User: The target is a ThiS family protein from Clostridia: MNITVQLYPPLKFPDGAEYHQLEVKEGLSIGDLLKRLEAEGAFGDYSYQAVFAMVENDVAINDYILKAGQTVKILLRPAGG

The starting antibody Fv, numbered sequentially along each chain, is: VH: QVHLQQSGAELMKPGASVKISCKATGYTFTKSILEWVKQRPGHGLEWLGEIFPIFSLAHYNEKFKGKATFTTDTSSNTAYMQLSSLTSEDSAVYYCSRWDASAGEYYWGQGTSVTVSS VL: DIVMTQATPSIPVTPGESVSISCRSNKSLVNADGSSELYWFLQRPGQSPRLLIFRASNRASGVPDRFSGSGSGTAFTLRISRVEAADVGIYFCLQGLGTTSTFGAGTKLELK

Predicted structure:
């Protein structure tokens, strides 16, 4: 299935893009997506634990299971949050 | 019913600051994004940016960084936008808005007129 | 930034005619489900914008079926069949694909 991932500054994909469409397996969670993006270098020196995600403009927890065609927005959490 | 109620019109002097409000009802304020839009006569609509109320995080259109500041008060479900160092170019109607993708609905406040006189 | 262009600032129309309003982007607006993140609004004088079409072709609730959206990628059209006096106003397109949303400059629909 395909999803759209938007990274908010200072986060960026390794090619410098703000967003990409990604092919992912069905049943992928937000937590799994964040770990994959960390491994691909999208978070630079930040841990995947330092970010939060929005799905279709609503806050999503790490256990949330993605659906085809959804847009995921990923931002750094503020310090202490 | 989702409703966005904005504060009343503002008549301001150049160099001043103004803070306008957008009170949200009918949805979970902290879980959803709220946007700000500027409209000057003859210039159409300009997207100013958005607020992520869960952490009071703002994302600005670069054109308006330093001009507009977004904040929230989650105890009153209210978003605020402050405009600083006002000039005549800041004279506009300002809207708050919210896209609800699951409902297929785009909600708009009634608009707040800001007039900067010399 | 994604630049949205509405090349026609004004379209005069007679009630009962059909009209098309164009919007173009400098970058593809296609999202992961193959739809485009393109929205159409109508703003009547003295009113807030009203959503007509979301994701290029989906009519919003309460919008008559004489409004239809089409196009994909970089070129989009709003079609209004059998224009009514109540359809007068300014039509804006908006892209929602990037982290910075952008509006077209608007197309005013006015009676001849």
């Amino acid at each position: 299935m395909n999803i759209t991932v938007q990274l908010y500054p200072p986060l960026k994909f390794p090619d410098g893009a703000e967003y990409h469409q990604l092919e992912v397996k069905e049943g992928l969670s937000i937590g799994d997506l964040l770990k994959r993006l960390e491994a691909e270098g999208a978070f630079g020196d930040y841990s995947y634990q330092a970010v939060f995600a929005m799905v279709e403009n609503d806050v999503a927890i790490n256990d949330y299971i993605l659906k085809a065609g959804q847009t995921v927005k990923i931002l750094l959490r503020p310090a202490g949050g | 019913q989702v409703h966005l109620q904005q504060s009343g019109a503002e008549l301001m002097k150049p160099g001043a600051s103004v803070k306008i409000s957008c009170k949200a009802t009918g949805y979970t304020f902290t879980k959803s994004i709220l946007e700000w839009v500027k409209q000057r006569p003859g210039h159409g609509l300009e997207w100013l940016g958005e607020i992520f109320p869960i952490f009071s995080l703002a994302h600005y259109n670069e054109k308006f960084k330093g001009k507009a500041t977004f904040t929230t008060d989650t105890s009153s479900n209210t978003a605020y936008m402050q405009l600083s160092s006002l000039t005549s170019e800041d004279s506009a109607v300002y809207y708050c808005s919210r896209w609800d993708a699951s409902a297929g609905e785009y909600y708009w406040g009634q608009g707040t007129s800001v007039t900067v006189s010399s | 930034d994604i630049v949205m262009t509405q090349a026609t600032p004004s379209i005069p129309v007679t009630p009962g005619e059909s009209v098309s309003i164009s919007c173009r982007s400098n970058k593809s607006l296609v999202n992961a489900d193959g739809s485009s993140e393109l929205y159409w609004f109508l703003q009547r004088p003295g009113q807030s914008p009203r959503l007509l079409i979301f994701r290029a072709s989906n009519r919003a609730s309460g919008v008559p079926d004489r409004f239809s959206g089409s196009g994909s990628g970089t070129a989009f059209t709003l079609r209004i069949s059998r224009v009514e006096a109540a359809d007068v106003g300014i039509y804006f397109c908006l892209q929602g694909l990037g982290t910075t949303s952008t509006f077209g400059a608007g197309t005013k629909l006015e009676l001849k």

All structures and effects here come from computational prediction, not measurement.

Could VH E50→Y/VL N31→M give the binder a tighter hold on the target?

Model: No, a far looser hold is predicted. VH E50 in CDR-H2 hydrogen-bonds to target Y8 and pairs with K73, while the backbone of VL N31 in CDR-L1 bonds to target Q21. Tyrosine drops the charge and adds bulk, but the variant has no reliable placement to show which mutation matters.

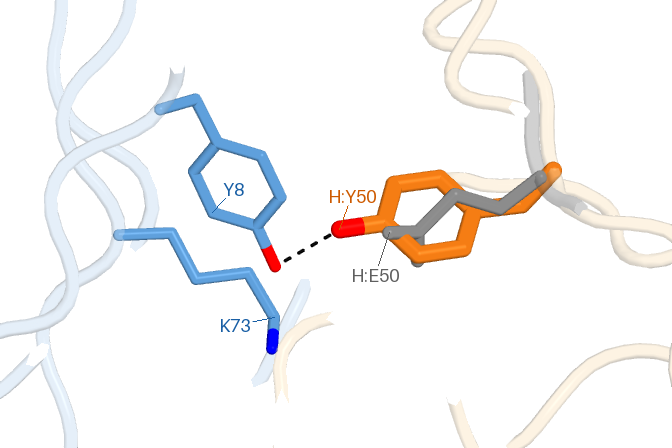
VH E50→Y near target Y8 and K73, with the old side chain gray, the new one orange and target residues blue. Throughout, dashed lines are the polar contacts of just the one model drawn; the discussion ignores those that don't recur across predictions.

User: Rate VH S32→D/A101→Y as positive, negative or null for affinity.

Model: Strongly negative, most likely. VH S32 in CDR-H1 grazes target N57 and D58, and VH A101 in CDR-H3 rests against target E56. An extra acid could be repelled by this acidic loop, or tyrosine could crowd it, though the variant's position is uncertain.

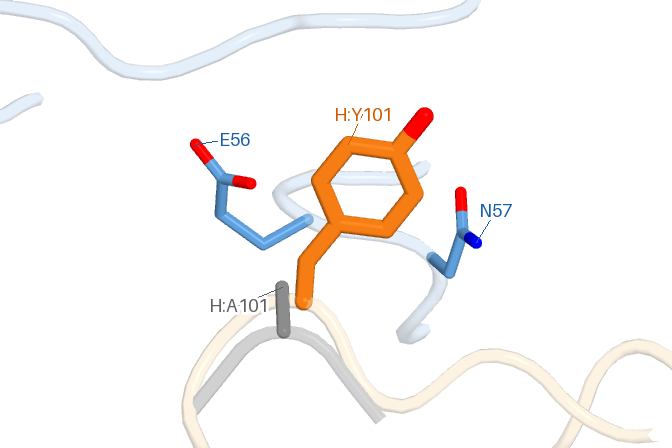
VH A101→Y laid onto the earlier pose, with target E56 and N57.

User: Good or bad for binding: VL G96→S/L97→I?

Model: Good, by prediction, and this becomes the incumbent. In CDR-L3, serine brushes target Q6 as glycine did, and isoleucine keeps leucine's backbone bond to Q6 and contact with Y19. The contacts don't explain the gain, which comes despite VH E50 losing its salt bridge to target K73.

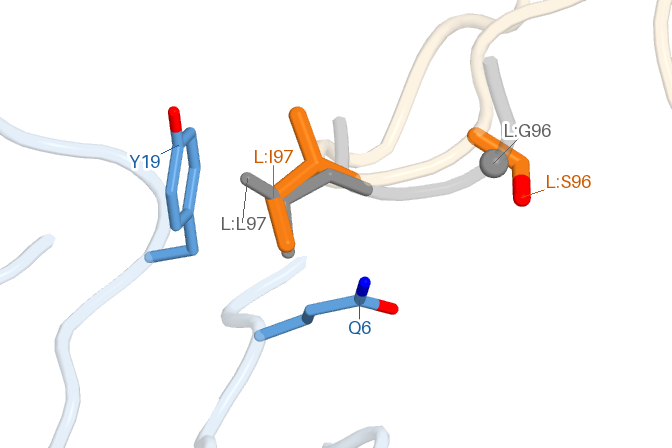
VL L97→I and G96→S with target Q6 and Y19.

User: Does the VH S32→N/I54→M/A101→I/VL I97→K variant lose affinity?

Model: Yes, a large loss is predicted, and no dependable complex emerges. VH I54 in CDR-H2 lies against target F52 and V59, and VL I97 against target Y19. Flexible methionine or charged lysine may suit those surfaces less well, but the enlarged VH 32 and 101 could also be responsible.

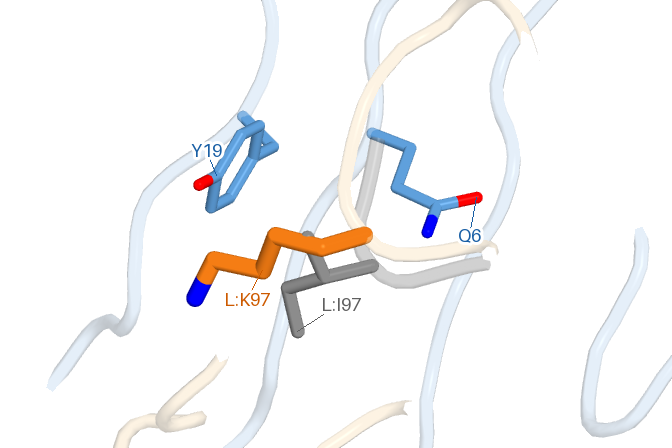
VL I97→K laid onto the earlier pose, with target Q6 and Y19.

User: Does VL N31→L/S101→Q show enhanced affinity over the incumbent?

Model: Yes, it is modelled as enhanced and takes over as incumbent. VL L31 keeps the backbone bond to target Q21 and adds contact with T4, whose methyl group suits leucine. VL S28 and S96 gain backbone bonds to target Y19 and Q6, and VL T99 reaches target P9, although VH I54 leaves target F52. VL 101 has no lasting contact either way, so leucine is the likelier contributor.

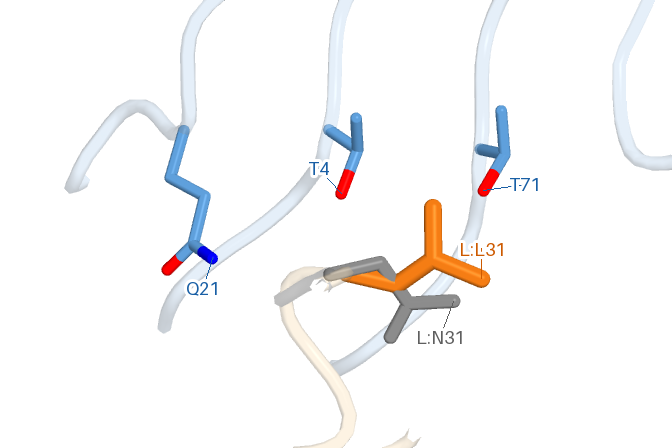
VL N31→L with target T4, Q21 and T71.

User: Suppose VH F55→Y/VL L31→D/A32→F/T99→S were present. Would this be a poorer binder?

Model: Yes, much poorer in the prediction, which finds no convincing arrangement. VL A32 nestles among target N2, I3, T4, Q21 and G69, where phenylalanine may not fit. Aspartate replaces the nonpolar leucine beside target T4, serine removes a methyl near target Y8, P9 and E18, and tyrosine adds a hydroxyl near target F52, R77 and P78. Their effects can't be separated.

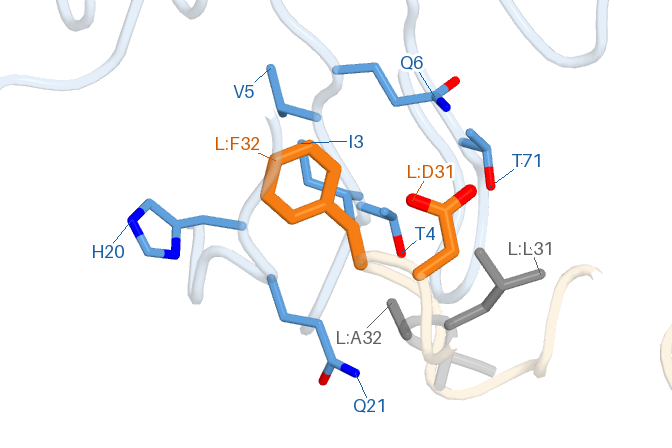
VL A32→F and L31→D laid onto the earlier pose, with target residues including I3, T4 and Q21.

User: Could VH F52→I/A101→N tighten the hold?

Model: No, the computed hold is far looser. VH F52 in CDR-H2 covers target Y8, F52, M54 and L75; isoleucine keeps three but misses Y8. VH N101 still meets target E56. Neighbouring contacts shift, and new CDR-H1 hydrogen bonds to target N57 and D58 don't compensate, suggesting that the ring's reach matters.

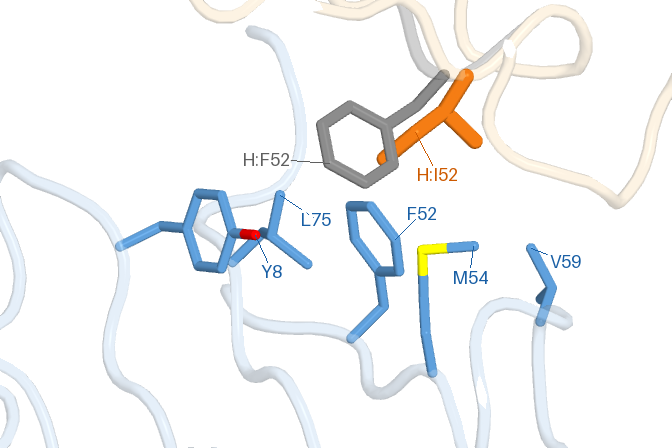
VH F52→I with target Y8, F52, M54, V59 and L75.

User: Positive, negative or null for affinity: VL S28→N/R55→G?

Model: Negative, most likely. VL N28 preserves the backbone bond to target Y19, but glycine in CDR-L2 abolishes the salt bridge from VL R55 to target E56. That is the probable cost, along with VH F52 and F55 losing target F52 and R77, respectively.

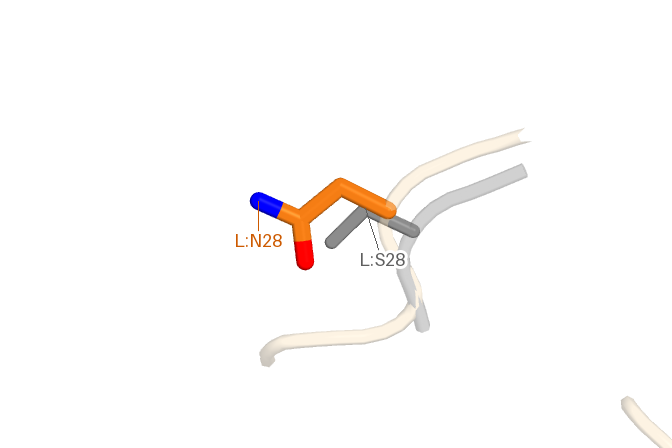
VL S28→N, with no target residue close enough to draw.

User: Is VH F52→Q/VL I97→L good or bad for binding?

Model: Very bad, the prediction says, with no trustworthy binding mode. VL 97 merely returns to its starting leucine, so suspicion falls on the polar glutamine replacing a ring on the target's hydrophobic patch.

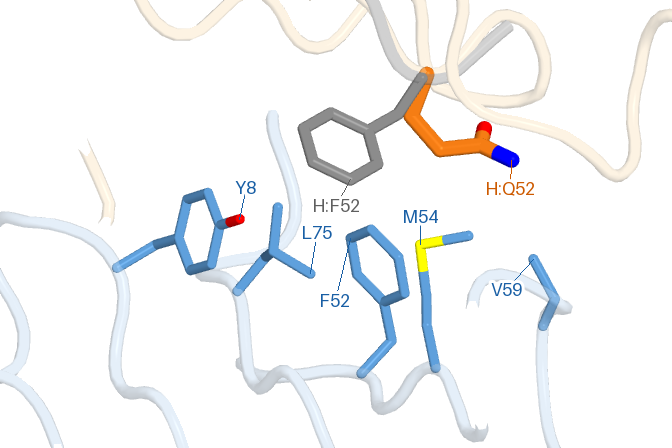
VH F52→Q with target Y8, F52, M54, V59 and L75.

User: Does VH A101→N/VL G98→R lose affinity?

Model: Yes, a loss is expected. VH N101 stays against target E56. VL G98 in CDR-L3 skims target Q6, E18 and Y19; arginine leans on Y19 without pairing with E18. VL S28 loses its bond to target Y19, while VL T99 leaves target P9 and VH I33 leaves target K73, so the added bulk may displace neighbours.

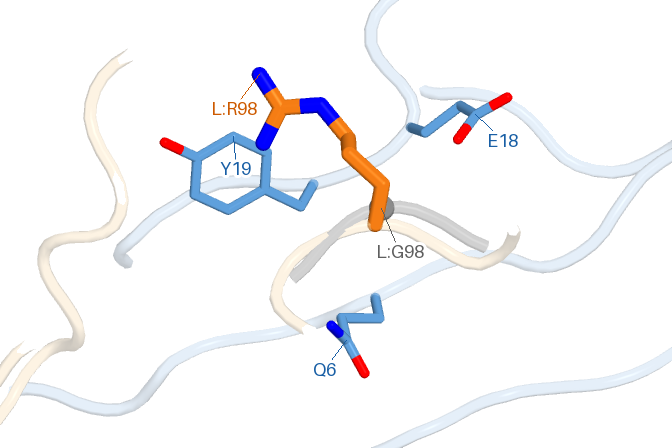
VL G98→R with target Q6, E18 and Y19.

User: Does VH I33→V/F52→W/VL A32→S/T99→S enhance affinity over the incumbent?

Model: No, predicted affinity is greatly diminished, and the fit is unresolved. Valine shortens VH I33, which touches target M54, N57 and K73, while tryptophan enlarges the ring at VH 52. The serines make snug VL 32 more polar and trim VL 99. Any could contribute.

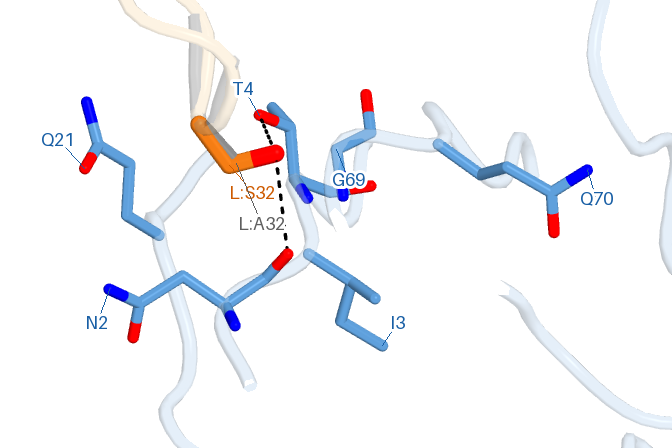
VL A32→S with target residues including N2, T4, Q21 and G69.

User: With VH H59→F/VL G98→D, would the binder be poorer?

Model: Yes, poorer as modelled. In CDR-H2, phenylalanine extends histidine's contact with target Y8 to P9 and L75. VL D98 gains a backbone bond to target Q6, but sits near the like-charged E18, while VL S96 loses its Q6 bond and VL T99 rests less closely on E18. Repulsion may outweigh the extra packing.

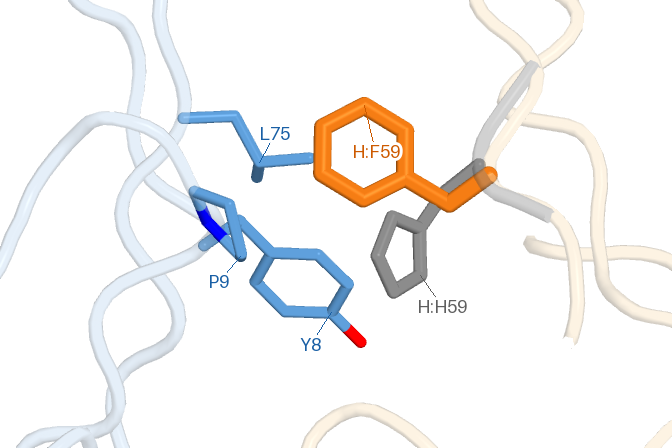
VH H59→F with target Y8, P9 and L75.

User: Could VH F52→L/A101→V/VL A32→L/S96→T give a tighter hold?

Model: No, a much looser one is predicted, without a credible docking position. VH 52 again loses its ring. The other mutations add branched bulk beside target E56, T4 and Q6, respectively, so crowding is also plausible.

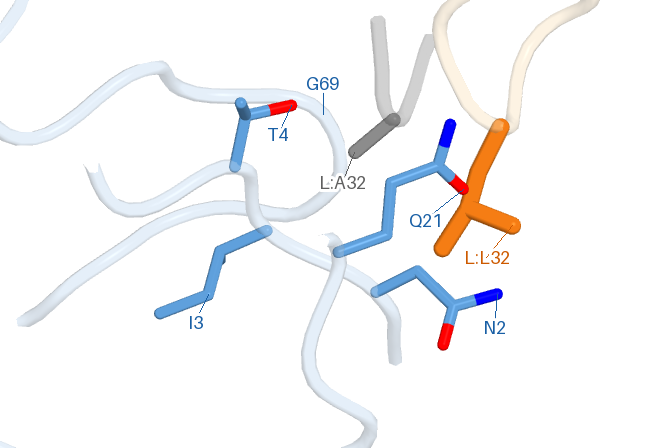
VL A32→L laid onto the earlier pose, with target N2, I3, T4, Q21 and G69.

User: How would you rate VH E50→H/VL D33→S for affinity?

Model: Negative, most likely. VH H50 keeps the hydrogen bond to target Y8 and also lies against it, and VL S33 in CDR-L1 still meets target G69. VH I54 regains target F52, but VL A32, S96 and T99 lose contacts with target G69, Q6 and P9. The cost may be indirect, since the mutated sites don't explain it.

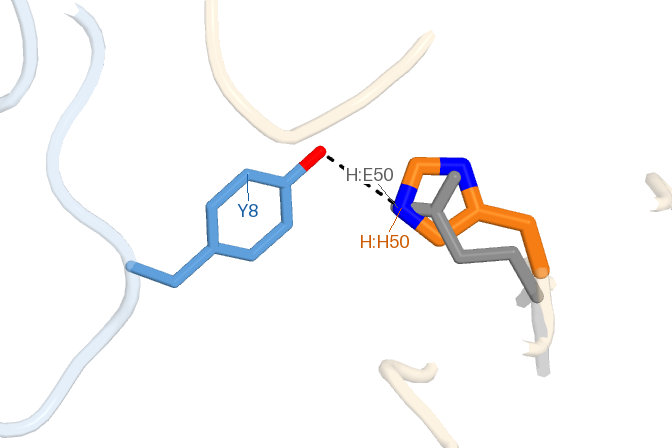
VH E50→H with target Y8.

User: Good or bad for binding: VH F55→L/A101→P/VL S28→T/A32→P?

Model: Good, as computed, making this the incumbent. VH L55 keeps target F52 and P78 but gives up R77, and VH P101 touches target N57 as well as E56. VL T28 loses the bond to target Y19, and VL P32 retains only target Q21, which VL D33 now hydrogen-bonds. VH I54 regains target F52 as VH F52 and L57 leave it. The prolines may stiffen their loops favorably, but no mutation is isolated.

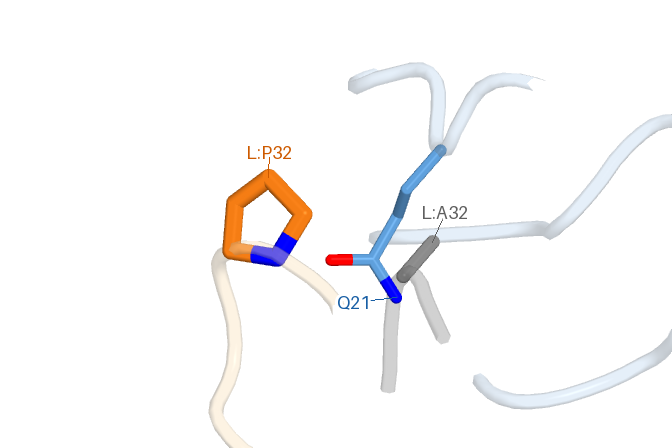
VL A32→P with target Q21, the old binder laid onto the new pose.

User: Which design is best overall?

Model: That last variant, with a confidently modelled interface and far better predicted binding than the start. It carries VH F55→L/A101→P and VL S28→T/N31→L/A32→P/G96→S/L97→I/S101→Q: VH: QVHLQQSGAELMKPGASVKISCKATGYTFTKSILEWVKQRPGHGLEWLGEIFPILSLAHYNEKFKGKATFTTDTSSNTAYMQLSSLTSEDSAVYYCSRWDPSAGEYYWGQGTSVTVSS VL: DIVMTQATPSIPVTPGESVSISCRSNKTLVLPDGSSELYWFLQRPGQSPRLLIFRASNRASGVPDRFSGSGSGTAFTLRISRVEAADVGIYFCLQSIGTTQTFGAGTKLELK

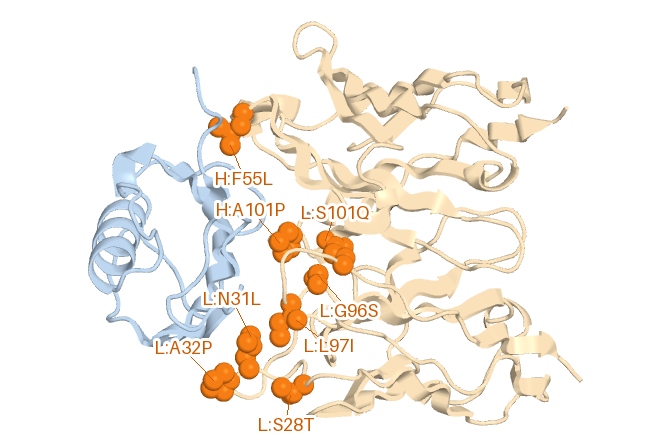
The final complex, target pale blue and binder pale orange, with side chains that differ from the start as orange spheres.

User: What does this target want from a binder?

Model: The predictions favor nonpolar cover for target Y8, F52, M54, L75 and P78: phenylalanine at VH 52, with aliphatic residues at VH 33, 54, 55 and 57. At the target's E56 loop, they favor VL R55's positive charge and a compact alanine or proline at VH 101. Along target T4, Q6, Y19 and Q21, they favor VL L31 and I97, with backbone bonds from VL 96 and 97. VH E50, VL D33 and VL T99 supply hydrogen bonds to target Y8, Q21 and E18.

They disfavor replacing VH F52, VL R55 or VL G98, adding acids near the target's acids, and placing large residues at VL 32. Every variant combines mutations, so these preferences remain inferences.